The target is a bacterial single-stranded DNA-binding protein.

Target sequence: MAIQTQQSFSGFVASDPQLSRTENGDARLYMKVGKEHYRQEQDGSFTQLETTFHHLVAFKAAAEQGHERLAKGDKVIADGYVREYSYQRDGQNVEGEEFVARRLGHD

Starting nanobody, numbered sequentially rather than by an antibody scheme: QVQLVESGGGSVQAGGSLRLSCAASGSDSDILQMGWYRQAPGKQRELVAAIMFYGRTNYADFVKGRFTISRDNAKNTVYLQMNSLKPEDTAVYYCKAIYLGDDPTAKAYNYWGQGTQVTVSS

This is the structural model for those sequences.
Amino acid sequence: MAIQTQQSFSGFVASDPQLSRTENGDARLYMKVGKEHYRQEQDGSFTQLETTFHHLVAFKAAAEQGHERLAKGDKVIADGYVREYSYQRDGQNVEGEEFVARRLGHD
Amino acid sequence: QVQLVESGGGSVQAGGSLRLSCAASGSDSDILQMGWYRQAPGKQRELVAAIMFYGRTNYADFVKGRFTISRDNAKNTVYLQMNSLKPEDTAVYYCKAIYLGDDPTAKAYNYWGQGTQVTVSS
């Protein structure tokens, strides 16, 4: 049996985590997260690239723990998966994505 | 839509100071980061400094403590205080804002100002 892996996200919390409830009554966390990017140059120095920002959601215990423990500016690590959306609105394609965190915590 | 208006550019002698300002209008609460980029002739645009709406900052290595970014949330304005200017700092400086709405299908948008010239003579 091969080692099982999951996708990960590492970055920082970019908005106040918001706690709500799903239709089934499960806790849901939403927050924006950011990721800093760097390129190593030939002389060994680093050039900072654009920061990217993303949607992150979590559910149930992860949502409750995340809301209790995380704040804007905190470094965060999560494992989970990317969920993509694609649909039509007003004759245009609307595409988006979010990271669905199964576990998250301080990095 | 976010519109960005830069000001404060100009010419100074090496060792001098300038303060750049960038006012954001046309949008409200969803600007996550504002910052400054620069582009010298024949070079690629590069990050100078960025600031999150909650105050976290980051700086390019070449800044070496000479520049300070700050933000006035009441005026929706970001500033770059540039001290100890060198001829190598000569470039067009661009304000940038990164916007991401709360809707999970929203994408991040980058808004750019028109740029302001900074010239540092030896």

All structures and substitution effects here come from computational prediction, not from measurement.

## Round 1: T105Q

In the starting design, our first template, CDR3 residue T105 rests against target Y85 and Y87 and hydrogen-bonds to Y87. With T105Q, computed binding drops sharply. The variant cannot be placed reliably on the target, so its contacts are unknown. The longer glutamine may not fit where threonine sits against the two rings.

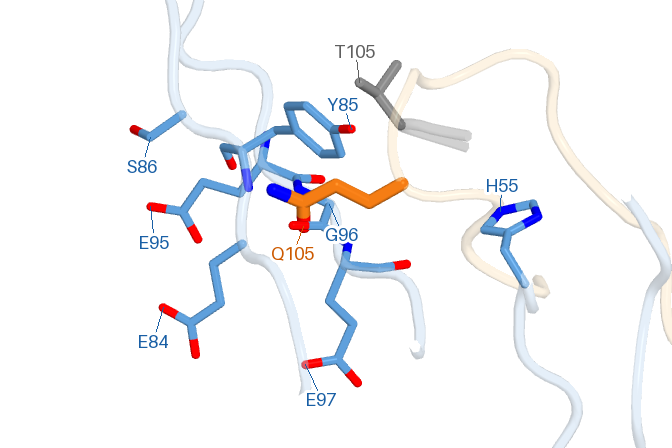
T105Q laid onto the template's pose near target H55, Y85 and E95, with the old side chain gray, the new one orange and target residues blue. Throughout, dashed lines are the polar contacts of just the one model drawn; some don't hold up in repeat predictions, and the text doesn't count them.

## Round 2: L100I

L100I alters a CDR3 leucine that lies against target K32, F53, H54 and H55 and makes a backbone hydrogen bond to K32. The substitution is expected to hurt badly, and no dependable binding geometry emerges. Isoleucine is just as hydrophobic but branches closer to the backbone, which suggests that shape matters at this site.

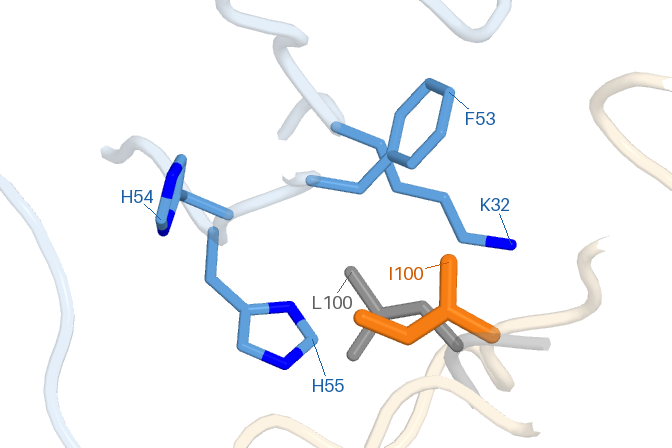
L100I beside target K32, F53, H54 and H55.

## Round 3: Y54I and D103S

CDR2 residue Y54 contacts target A14, K72 and G73, while D103 in CDR3 has a backbone hydrogen bond to target H55. After Y54I and D103S, computed binding is essentially unchanged, and the template stays.

I54 touches target F12, A14 and K72, and S103 keeps the backbone bond. Binder M52 loses contact with target A14 and F53, and binder K107 loses its salt bridge to target E95. The pair is plausibly tolerated because position 54 stays hydrophobic and a backbone bond does not require aspartate.

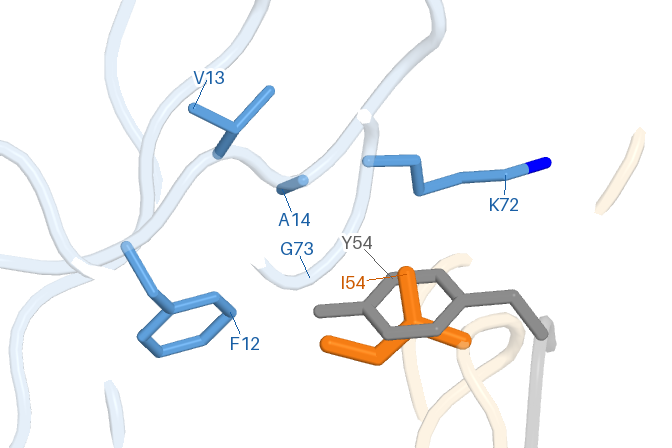
Y54I with target F12, A14, K72 and G73.

## Round 4: D102F

D102F replaces a CDR3 aspartate that forms a salt bridge with target K32 and a backbone hydrogen bond to target Y30. Computed binding falls steeply, leaving no trustworthy complex to inspect. The lost charge, the bulky ring or a change in loop shape could each be responsible.

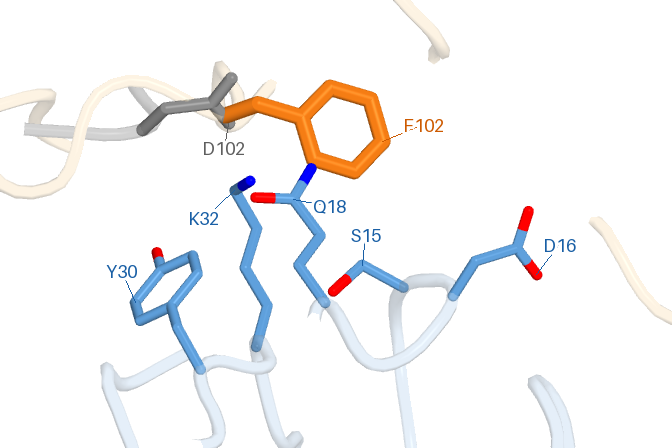
D102F near target S15, D16, Y30 and K32.

## Round 5: Y54R

Y54R puts arginine in place of the tyrosine lying against target A14, K72 and G73. This is expected to hurt a great deal. The prediction does not settle on a pose, but a reasonable guess is that a positive charge is unwelcome on a partly nonpolar patch beside target K72.

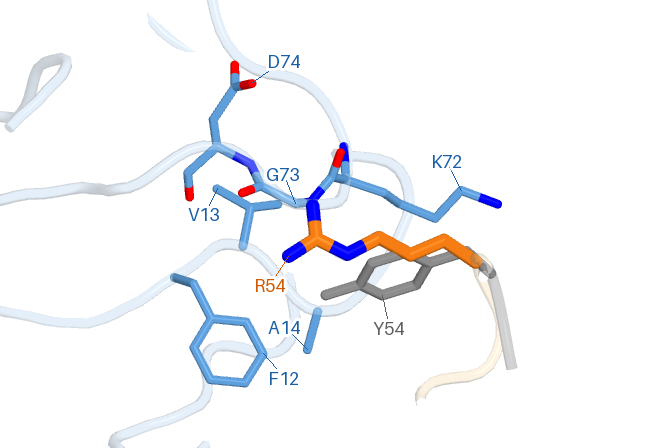
Y54R overlaid on the template's pose, with target F12, A14, K72 and G73.

## Round 6: M52L

M52 in CDR2 sits on a hydrophobic patch formed by target F12, A14 and F53. With M52L, computed binding goes up, and the variant becomes the template.

L52 keeps target F12 and F53 but no longer reaches A14. Elsewhere, binder D103 gains a salt bridge to target R89, while binder Y54, R56 and K107 stop packing against target A14, F12 and E95, respectively. Leucine is less flexible than methionine and may fit the two aromatic rings at a lower entropic cost.

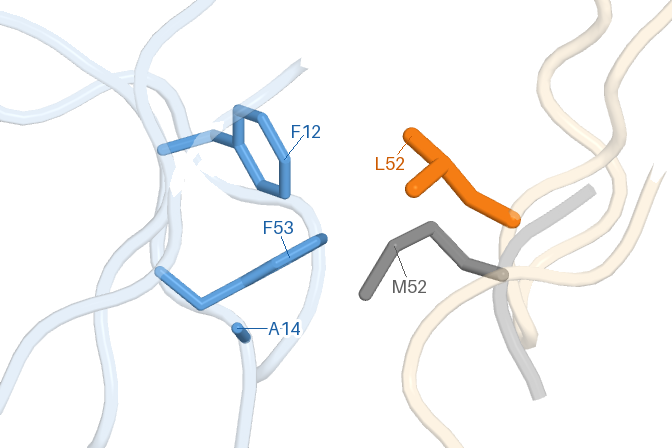
M52L against target F12, A14 and F53.

## Round 7: Y54F and R56K

In the template's CDR2, Y54 now touches target K72 and G73, and R56 pairs with target E36. Together, Y54F and R56K are expected to help, and both are carried forward.

F54 contacts target F12 and G73, and K56 preserves the salt bridge to E36. Dropping the hydroxyl may let the ring settle toward the nonpolar F12, although neither substitution is tested alone and the credit belongs to the pair.

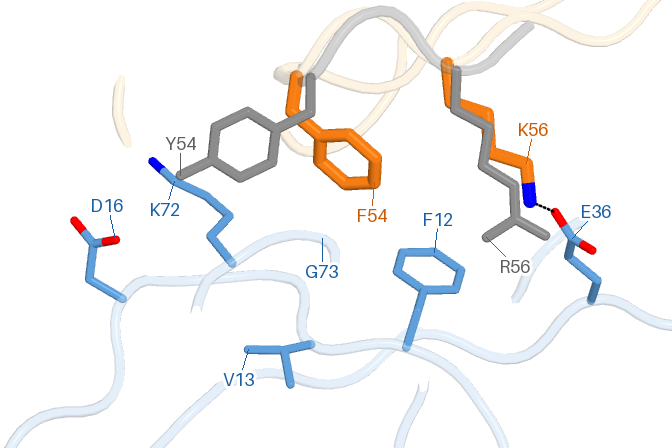
Y54F and R56K with target F12, E36, K72 and G73.

## Round 8: D103H and K107Y

D103H and K107Y replace two charged CDR3 residues. D103 has its backbone bond to target H55, and K107 lies against target E95 and forms a salt bridge with it. Computed binding holds about level, so neither is adopted.

H103 contacts target Y30, H55 and E98, with a hydrogen bond to E98 and a backbone bond to Y30. Y107 shifts to target G96 and E97. The new interactions may simply offset the ones given up.

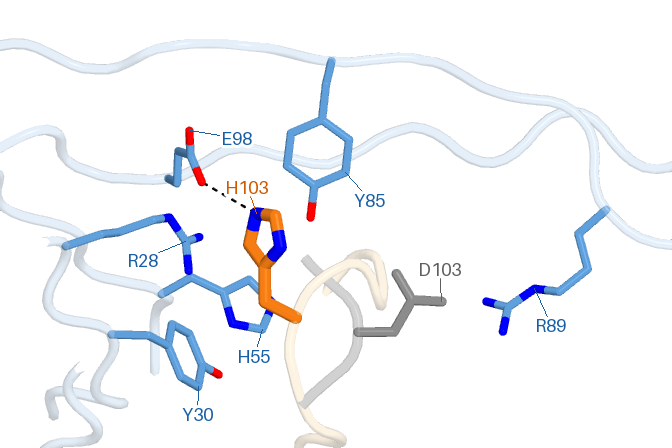
D103H among target R28, Y30, H55 and E98.

## Round 9: F54W and L100K

F54W enlarges the ring touching target F12 and G73, and L100K changes the leucine set among target K32, F53, H54 and H55. The result is a large fall in computed binding.

W54 adds contacts with target A14 and K72. K100 retains the backbone bond to target K32 but stops packing against it, and binder A106 loses its backbone bond to target H55. Placing a lysine in a partly buried site next to another lysine is a likely cost, though the tryptophan could also contribute.

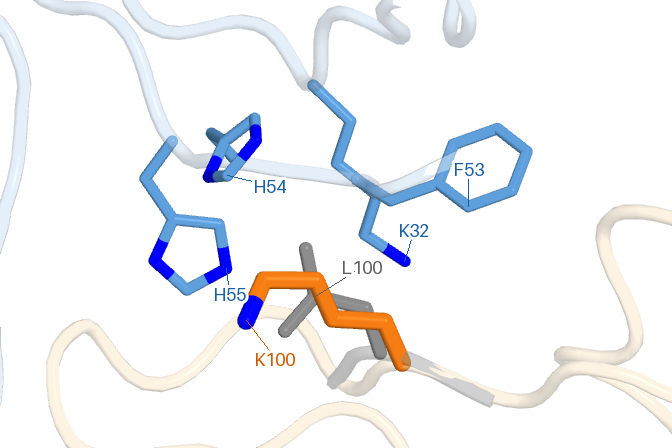
L100K with target K32, F53, H54 and H55.

## Round 10: G101N and D103E

G101 in CDR3 only grazes target Y30, K32 and H55, and D103 makes its backbone bond to H55. Combining G101N with D103E sends computed binding down.

N101 makes little more contact than glycine does. E103 keeps the backbone bond and forms a salt bridge with target R89, but binder D30 loses its bridge to target K32, and binder T105 leaves target V94. Perhaps the loop depends on glycine's backbone freedom, which a new ion pair cannot replace.

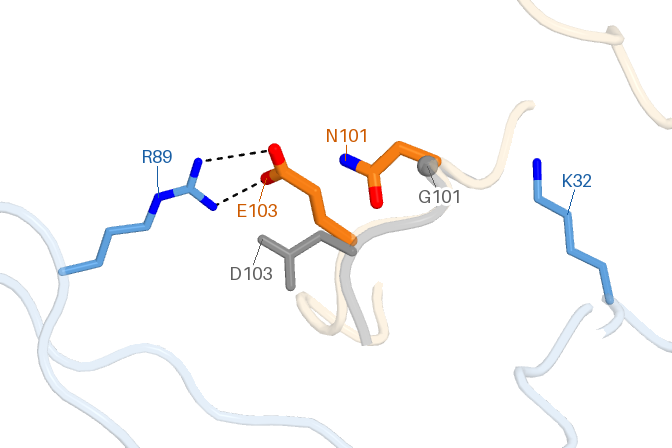
G101N and D103E with target K32 and R89.

## Round 11: L32E and G101A

Binder L32, in CDR1, leans on target K32 and F53, while G101 has only glancing contact with the target. L32E together with G101A is expected to hurt.

E32 keeps both contacts and forms a salt bridge with target K32, but binder D30 loses its own bridge to that lysine. A101 still hardly engages the target. One ion pair has apparently been traded for another while a charge is brought against an aromatic ring. Losing the glycine may matter too.

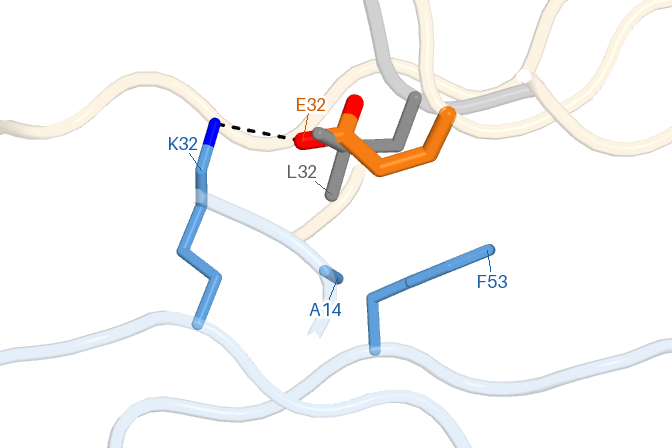
Binder L32E near target A14, K32 and F53.

## Round 12: P104R and A106S

In CDR3, P104 merely brushes target H55, Y85, E97 and E98, and A106 has a backbone hydrogen bond to H55. With P104R and A106S, computed binding rises sharply, making this the new template.

R104 lies against target Y85, makes a backbone bond to Y87 and forms a salt bridge with E98. S106 keeps the bond to H55. Neighboring binder residues rearrange: D103 gives up target H55 to touch Y30 and pair with R28, though it also approaches the like-charged E98. Binder D102 loses its bridge to target K32, and T105 stops packing against target Y87.

The arginine seems to put an underused position to work, and removing proline may let the loop refit. A contribution from the serine cannot be separated out.

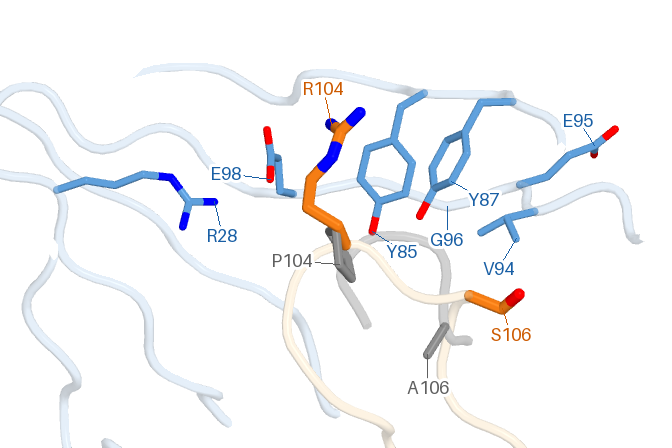
P104R and A106S with target R28, Y85, Y87 and E98.

## Round 13: L32A and L100E

L32A and L100E replace two binder leucines that both touch target K32 and F53, with L100 also reaching H54 and H55. Computed binding plunges, and no credible pose is found. Although glutamate could in principle pair with target K32, the loss of nonpolar cover over target F53 probably matters more.

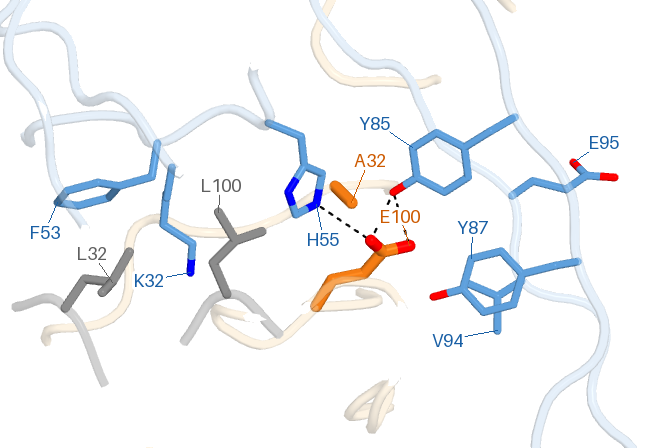
L32A and L100E with target K32, F53, H55 and Y85.

## Round 14: T105L and S106G

Binder T105 now makes backbone hydrogen bonds to target H55 and Y85, and S106 makes one to H55. T105L with S106G is expected to hurt.

L105 contacts target R89 and loses both bonds, while G106 bonds to H55 and Y85. Binder K107 also loses its packing and salt bridge with target E97. A larger side chain followed by a flexible glycine may shift this stretch of the loop out of its preferred position.

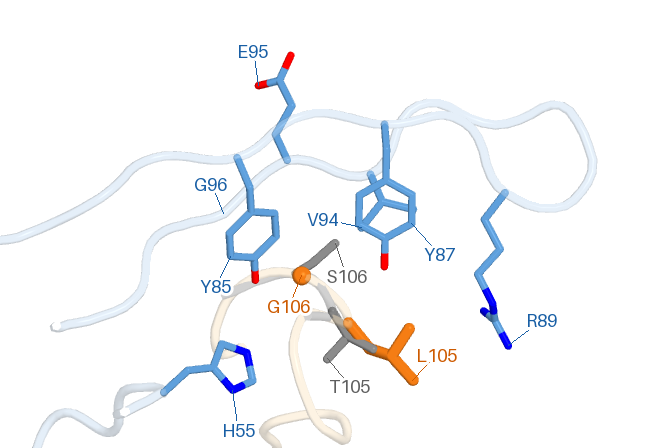
T105L and S106G near target H55, Y85, Y87 and R89.

## Round 15: N110R

N110R changes a residue late in CDR3 that scarcely reaches target E50. Computed binding goes down by a wide margin.

R110 does lie against E50 and form a salt bridge. Elsewhere, binder D103 leaves target R28 and Y30 and regains its backbone bond to H55, and binder D102 replaces D30 as the partner of target K32. This suggests a wider CDR3 rearrangement, but the contacts do not clearly explain so large a loss.

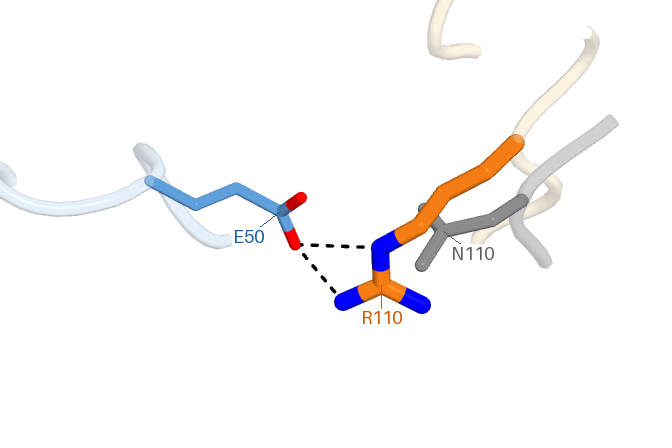
N110R beside target E50.

## Round 16: K96G and L100E

K96G removes the CDR3 lysine paired with target E50, and L100E replaces the leucine against target K32, F53, H54 and H55. The combination is expected to hurt severely, and the binder's placement becomes uncertain. Given the other variants at position 100, losing that leucine could be enough, so the cost of K96G remains unknown.

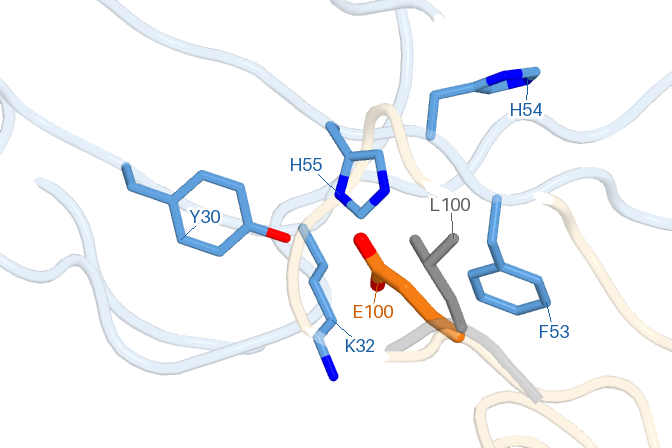
L100E superimposed on the template's pose, with target Y30, K32, F53, H54 and H55.

## The resulting design

The best design is the template from round 12, which carries M52L, Y54F, R56K, P104R and A106S. Its computed binding is far above that of the start, and its interface is predicted with confidence.

Final sequence: QVQLVESGGGSVQAGGSLRLSCAASGSDSDILQMGWYRQAPGKQRELVAAILFFGKTNYADFVKGRFTISRDNAKNTVYLQMNSLKPEDTAVYYCKAIYLGDDRTSKAYNYWGQGTQVTVSS

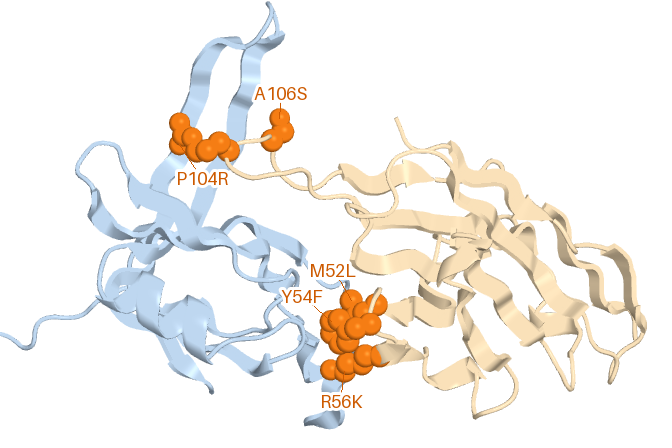
The whole final complex, with the target pale blue, the binder pale orange and the side chains that differ from the start as orange spheres.

## What this target wants

The predictions favor a hydrophobic center over target F12 and F53, supplied by binder L32, L52, F54, I98 and L100. Leucine is preferred to methionine at 52. Position 100 looks especially demanding: every variant that changes it fares much worse, including the lone switch to isoleucine. Position 54 appears to suit a nonpolar side chain of moderate size.

Around that center, the favored design matches charges. Binder D30 and D103 meet target K32 and R28, while binder K56, K96, R104 and K107 meet target E36, E50, E98 and E97, respectively. CDR3 does best with R104 and S106 together, alongside T105, in a stretch that makes backbone hydrogen bonds to target H55, Y85 and Y87.

The predictions argue against arginine at binder positions 54 and 110, phenylalanine at 102 and larger side chains at 105. Paired substitutions also cast doubt on charges at 32 or 100 and on replacing G101. An added salt bridge is not enough by itself, since several variants gain one, lose existing contacts and end up with weaker computed binding.